Shaping a minibinder against a Litorimonas hydroxylase domain

An arginine on one strand of the target stood out from the leucines around it, offering hydrogen bonds in an otherwise greasy patch. The target was an aspartyl/asparaginyl/proline hydroxylase domain-containing protein from Litorimonas cladophorae, and its partner was a helical minibinder of 63 residues. All structures and effects on binding described here were computed by a structure prediction model, so they are plausible estimates and not measurements.

Target sequence: MDPHVVDRVKLPLSYDAARLRAEYDAMGLHPYMFYSTVMLKLPHERKPEDPPTRSPYIMSLIEAFNQHTQVTLARLLRLEPGSEVRQHCDPMLGLEVPDSVVRLTIPIFGGENVTFYLNDTPVPMQAGECWYLKLSDQHRITHGGLEERVNLTIDMKPTQWVRDLIQDSYTAAQSHS

Starting binder: GFEEALRRVREAKTFEEAVREYRRYVRELLAAGQNIENVEVSLQLYELILAVEEVERREKAAQ

Backbone model:
């Protein structure tokens, strides 16, 4: 299979969007304009003396990936209403690149009037879904909505496990079209 | 750049001033065509946000 053919696939992972939103709200972040991103402390970086996390559901979600691969970064990406992420590519997110990174996207809320374009084509992501997107290809985001949009992104080493997850999901999607 | 923006936020006397300096830097990045979701840029913005929160704590303590 040509690795350049697969640019997007919804993974067979589904999360409770209401719980994701409740944990985001519980963080008590300042409204819009302060954060384009929030760096999350990974479960394996926590110490016994740390206070209880305000986001146990998100942390358990991250830990589930840690059981199969090494998670290296987790962020909440807060997109301000009326803003955009200009067209660009992230070369290190190409699976063919040595020491590449797999980035998975889990929308939490605010996406109704947000369009994610990958290779000039909208990606129809819904809250609580988990998507692989080939972000080494050209992509951009527009936000025509009135509220912030928040996605969770999880970066991980491109182990055979996650490569198989992506490939199997793509194969399954092809059998339905 | 980033070091100047960090200095301006840290020197702010009020939360509102710190927020204005943070937003000024975001606008400068966007005008320069930077991707605000890039990891290195994200780390800069996160450090600035922590500095804004420190100004807020100082302002509240002074009241």
């Amino acid at each position: 299979m040509d690795p350049h053919v697969v640019d997007r696939v919804k993974l067979p992972l589904s999360y409770d969007a209401a719980r994701l939103r409740a944990e985001y709200d519980a963080m008590g972040l300042h409204p819009y304009m302060f954060y384009s991103t929030v760096m999350l402390k990974l479960p394996h970086e926590r110490k016994p003396e740390d206070p209880p996390t305000r986001s146990p559901y998100i942390m358990s979600l991250i830990e589930a990936f840690n059981q199969h691969t090494q998670v290296t970064l987790a962020r909440l990406l807060r997109l301000e209403p009326g803003s955009e992420v200009r067209q660009h590519c992230d070369p290190m997110l190409g699976l063919e690149v040595p020491d590449s990174v797999v980035r998975l996207t889990i929308p939490i809320f605010g996406g109704e009037n947000v369009t994610f374009y990958l290779n000039d084509t909208p990606v129809p992501m819904q809250a609580g879904e988990c998507w692989y997107l080939k972000l080494s290809d050209q992509h951009r985001i527009t936000h025509g909505g009135l509220e912030e949009r928040v996605n969770l992104t999880i970066d991980m080493k491109p182990t055979q496990w996650v490569r198989d997850l992506i490939q199997d999901s793509y194969t399954a999607a092809q059998s339905h079209s | 750049g980033f070091e100047e923006a960090l200095r301006r936020v840290r020197e702010a006397k009020t939360f509102e001033e710190a927020v204005r300096e943070y937003r000024r830097y975001v606008r400068e990045l966007l005008a320069a065509g930077q991707n605000i979701e890039n990891v290195e840029v994200s780390l800069q913005l996160y450090e600035l946000i922590l500095a804004v929160e420190e100004v807020e704590r100082r302002e509240k303590a002074a009241q």

In the starting model, the binder's helix 2 laid F15 against target H30 and Y22 against target M33. The following loop placed E37 beside the target's R75, L77 and V85, while helix 3 brought L43 and Y46 onto target M39. At each step, a script introduced mutations into the incumbent, the best design so far.

Step 1, I49E in helix 3, was computed to be unfavorable. The isoleucine had only grazed target T37, whereas the glutamate lay against target M33 and S36 and hydrogen-bonded to the serine. Elsewhere, binder E37 lost its salt bridge to target R149, which may have outweighed the local gain. The starting design stayed.

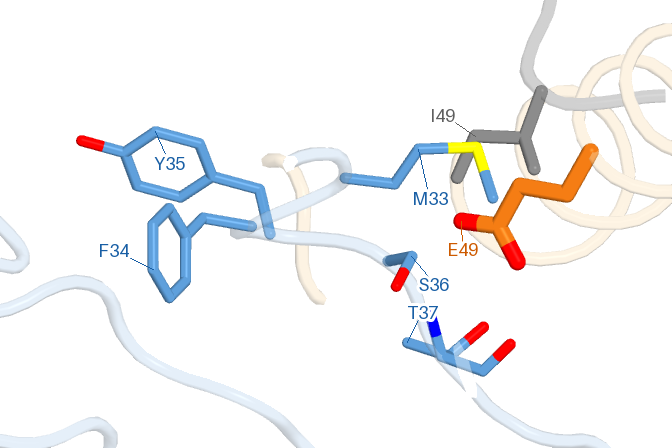
I49E beside target M33, Y35, S36 and T37, with the old side chain gray, the new one orange and target residues blue. In every panel, a dashed line is a polar contact in that particular model; the text counts only contacts that most of the models share.

In step 2, Y22M/E37M/L45M underperformed badly in silico and was dropped. In helix 2, M22 still met target M33. In the loop, M37 gave up the salt bridge but added packing against target Y35 and I141, and in helix 3, M45 brushed target Y35 and T37 where leucine had made no lasting contact. The added contacts did not explain the decline, and no single mutation could be blamed.

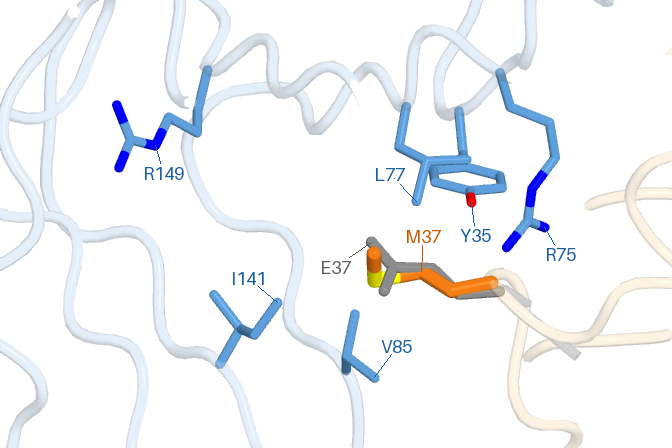
E37M among target Y35, R75, L77, V85, I141 and R149.

Step 3, I36L/E37Y/I49E, outperformed the starting design in silico and became the incumbent. Y37 kept the glutamate's backbone hydrogen bond to target R75 and its packing against L77 and V85. In place of the salt bridge, it rested on target T37 and hydrogen-bonded to the backbone of target R78. Tyrosine plausibly suited this spot because its ring can cover nonpolar surface while its hydroxyl finds a polar partner. The binder's L36 and E49 made only glancing contacts, though this step alone could not apportion credit.

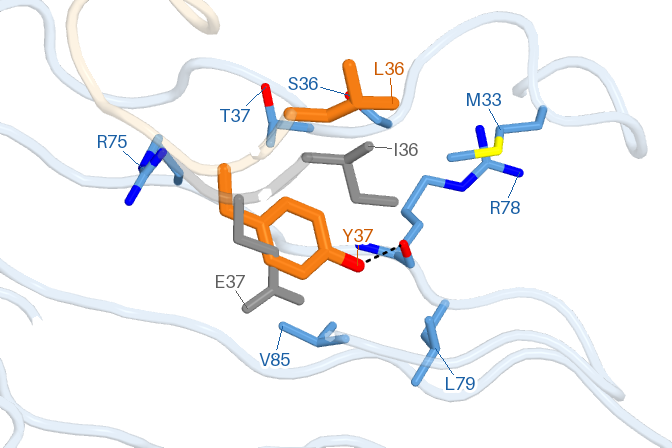
E37Y and I36L near target S36, T37, R75, R78 and V85.

V26K, in step 4, was expected to enhance affinity and was kept. The valine in helix 2 had made no stable contact, but lysine reached across to hydrogen-bond with the target's F34 backbone and with S36. Its long, flexible side chain probably helped by delivering a hydrogen-bond donor to a loop that valine had not engaged.

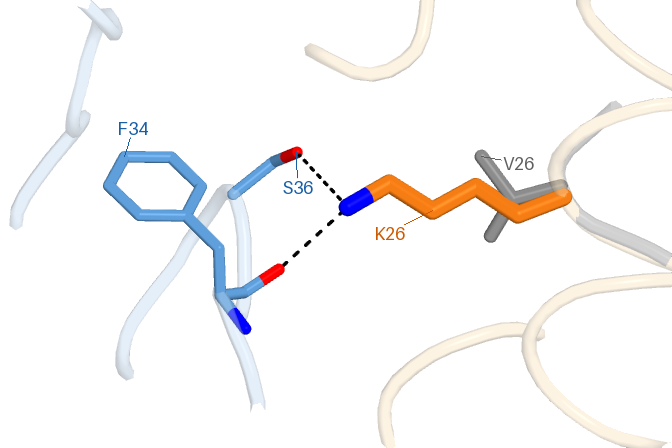
V26K with target F34 and S36.

Step 5, Y37E/E49K, was computed to be strongly unfavorable and was discarded. Of the tyrosine's broad contacts, glutamate retained only the backbone bond to target R75 and the packing on L77. Binder K49 leaned on target Y35, as its predecessor had. The binder also shifted, loosening its hold on target M33, L42 and P43, and a new salt bridge from binder K26 to target E80 evidently did not compensate.

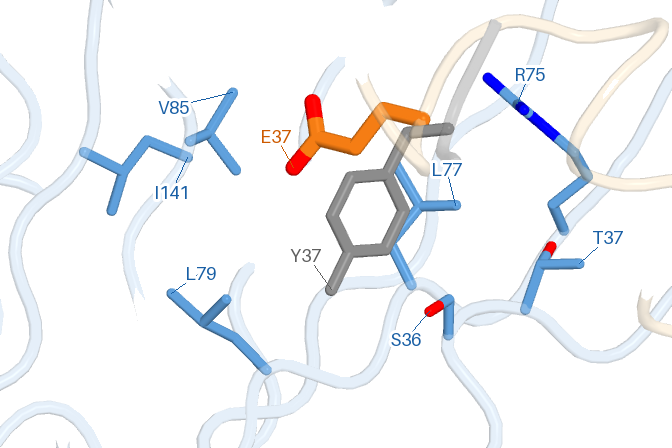
Y37E with target S36, T37, R75, L77 and V85.

In step 6, Y46L/E49F was expected to reduce affinity sharply, so the incumbent stood. Y46 had lain against target M39 and L42 and hydrogen-bonded to target D50, while leucine, shorter and without a hydroxyl, kept only M39. Binder position 49 moved from target Y35 to H30 and M33, and helix 2 lost contacts with target Y32 and M33. The phenylalanine may have competed with helix 2 for that surface, but either mutation could have been responsible.

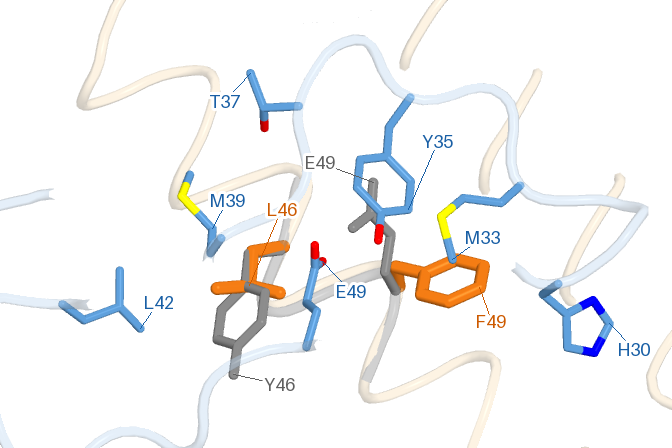
Y46L and E49F near target H30, M33, Y35, M39 and L42.

N38A/L43F underperformed in silico in step 7 and was set aside. Loop position 38 only skimmed target R75 with either side chain. F43 preserved the leucine's contacts with target M39 and P43 and added L42, and binder Y46 gained target P51. The contacts offered no clear cause, a reminder that touching more of a target need not improve a prediction.

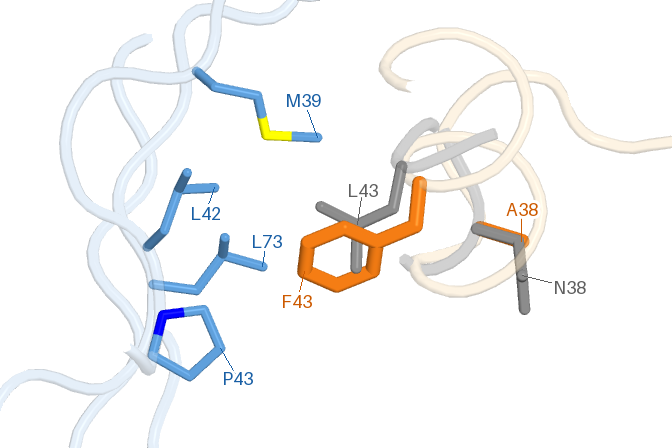
L43F and N38A with target M39, L42, P43 and L73.

Step 8, Y37E alone, was computed to be highly unfavorable. Glutamate recovered the salt bridge to target R149 but lost the packing on target S36, T37, R78 and V85, along with the bond to the R78 backbone. Binder K26 also exchanged target S36 for E80. This reversion isolated the value of the tyrosine, which was retained, and suggested that it had driven the gain in step 3.

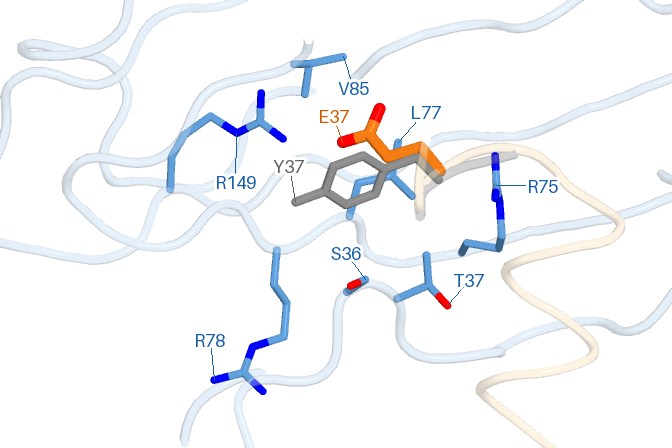
Y37E amid target T37, R75, L77, R78, V85 and R149.

In step 9, R23L/L50I outperformed the incumbent in silico and replaced it. R23 in helix 2 had hydrogen-bonded to the backbone of target Y32, whereas leucine lightly touched target Y32, M33 and F34. In helix 3, position 50 traded packing on target P51 for faint contact with the target's E49 and D50. Neighbors gained packing: binder V19 on target Y32, binder Y46 on target P51, and binder E49 on target M33. Hydrogen bonds from binder K26 to target S36 and from binder E53 to target Y35 disappeared. The pair may have acted indirectly, by letting the helices settle more snugly.

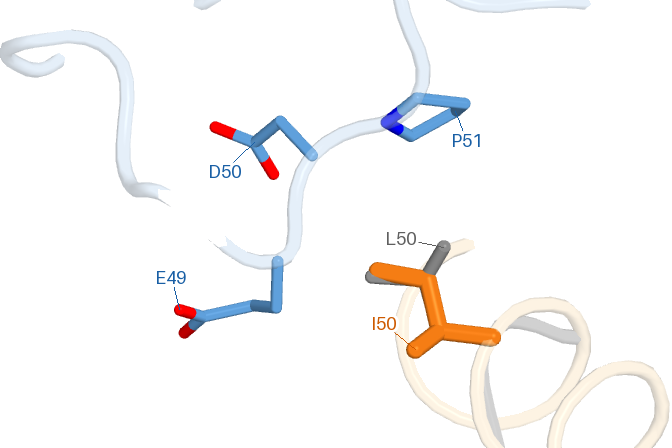
L50I beside the target's E49, D50 and P51.

Step 10, L45F/E49V/E53Y, was expected to reduce affinity greatly and was rejected. Among these helix 3 residues, E49 had rested on target M33 and Y35, while L45 and E53 had hardly reached the target. The variant could not be placed reliably, leaving no new contacts to interpret.

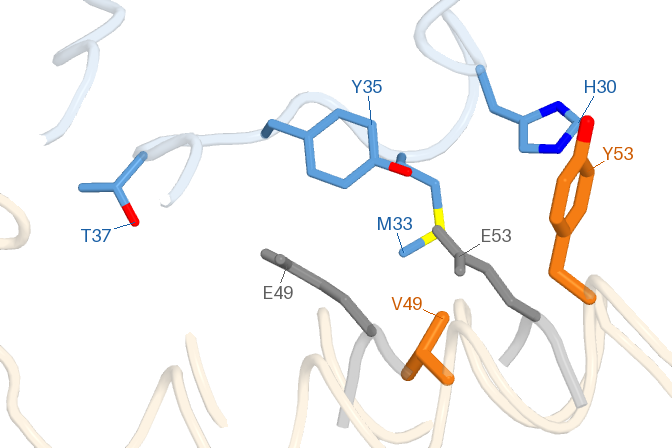
E49V and E53Y, superimposed on the incumbent's pose, near target H30, M33, Y35 and T37.

Y37I/V39Y/Y46W, in step 11, underperformed by a wide margin in silico and was not kept. It replaced the tyrosines that had hydrogen-bonded to the target's R78 backbone and to D50, and it put a large ring where V39 had met target L73. No trustworthy binding arrangement emerged, so lost bonds and crowding remained only possible explanations.

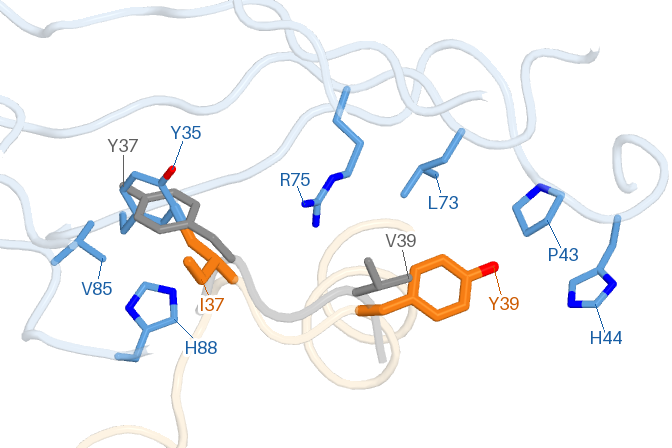
Y37I and V39Y with target Y35, L73, R75, V85 and H88.

Step 12 brought L23I/K26M/L43T, which was computed to be very unfavorable. Neither I23 nor M26 held a lasting contact, and the lysine's bond to the backbone of target F34 was gone. The small, polar T43 scarcely reached target M39, where leucine had covered both M39 and P43. Nearby, binder Y46 lost target L42 and D50, so L43 may have helped support that patch, although its effect was not isolated. The incumbent remained.

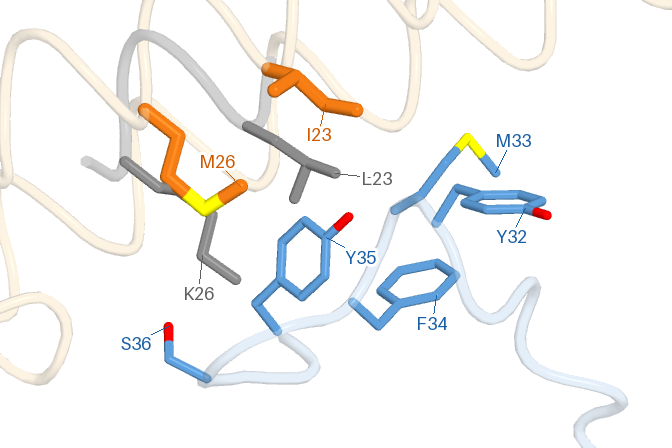
K26M and L23I alongside target Y32, M33, F34, Y35 and S36.

In step 13, L45Y was expected to reduce affinity substantially and was dropped. Leucine had just brushed target S36, and tyrosine found no stable partner, while binder Y37 lost its own packing on S36. The larger side chain may have disturbed the neighboring loop, but such modest contact changes did not account for so large an effect.

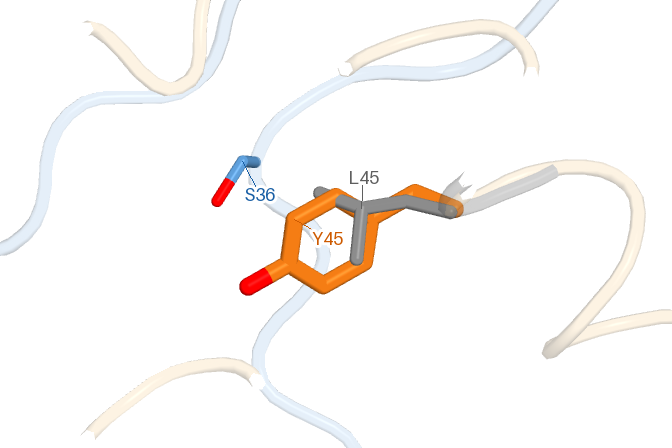
L45Y next to target S36.

Step 14, K26V, was computed to be roughly neutral, so the incumbent kept its lysine. Valine packed against target F34 instead of bonding to its backbone. Binder Y22 picked up packing on F34 and hydrogen bonds to the backbones of target F34 and Y35, while binder V19 lost target M33 and Y37 lost its packing on target R78. The contrast with step 4 suggested that the lysine's worth depended on context: its bond to target S36 had already gone, and Y22 could apparently take over the backbone bonding.

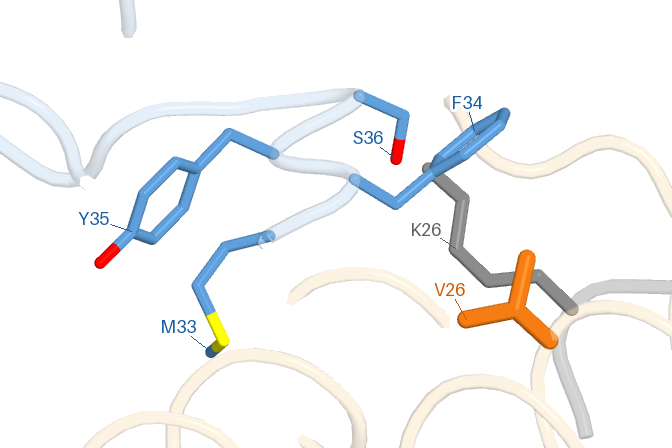
K26V facing target M33, F34, Y35 and S36.

Y22V underperformed in silico in step 15 and was discarded. Tyrosine had rested on target M33, but the shorter valine made no persistent contact. Packing also lapsed between binder V19 and target M33, binder L36 and target S36, and binder Y37 and target R78. The ring probably helped seat both helix 2 and the loop after it.

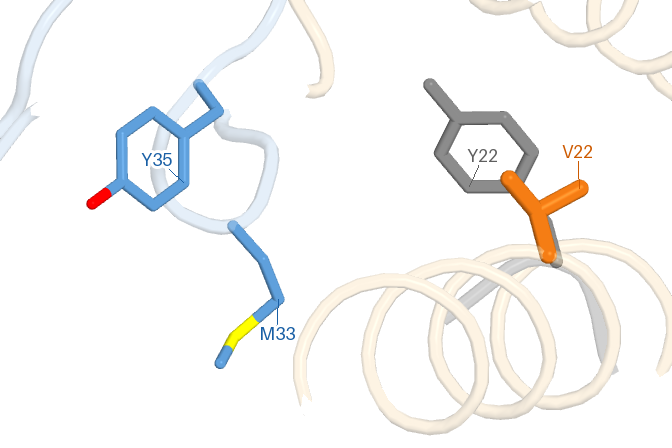
Y22V with target M33 and Y35.

Step 16, F15M/Y46D, was computed to be severely unfavorable, and the incumbent held. F15 had covered target H30, while Y46 had spanned target M39, L42 and P51 and bonded to D50. The variant's position on the target was too uncertain to read. A short, negative aspartate would seem ill suited to a nonpolar patch beside target D50, but F15M may also have contributed.

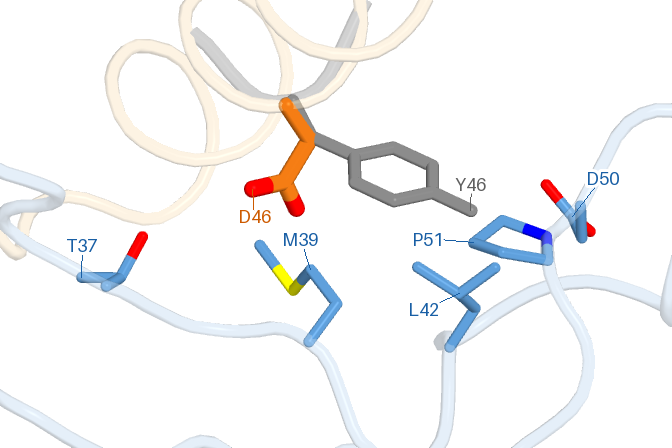
Y46D, superimposed on the incumbent's pose, near target M39, L42, D50 and P51.

The best design overall was the incumbent from step 9, carrying R23L/V26K/I36L/E37Y/I49E/L50I. It far outperformed the starting binder in silico, and its interface was predicted with confidence.

Final binder: GFEEALRRVREAKTFEEAVREYLRYKRELLAAGQNLYNVEVSLQLYELEIAVEEVERREKAAQ

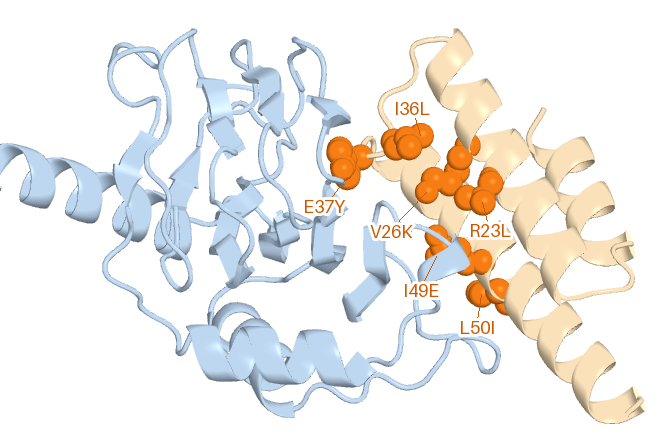
The whole final complex, with the target pale blue, the binder pale orange and side chains that differ from the start shown as orange spheres.

The predictions most clearly favored a tyrosine at binder position 37, spread over target S36, T37, L77 and V85 and hydrogen-bonded to the R78 backbone. They also favored a large aromatic residue at position 22, against target M33. Tyrosine at 46 and leucine at 43 appeared to suit the patch around target M39, with the tyrosine also bonding to target D50, though these positions were only changed alongside others. Position 26 accepted lysine or valine in the final setting, and L23 and I50 were favored as a pair. Binder F15, N35, V39 and S42 added contacts with target H30, H88, L73 and R75, respectively, but were never tested individually.

The predictions argued against glutamate at binder position 37, even with a salt bridge on offer, and against valine at 22 or tyrosine at 45. Every variant that replaced L43, L45 or Y46 fared worse, and glutamate at 49, although carried forward, was unfavorable when introduced alone. Overall, the models favored tyrosines that combined broad packing with a hydrogen bond, surrounded by nonpolar side chains of moderate size.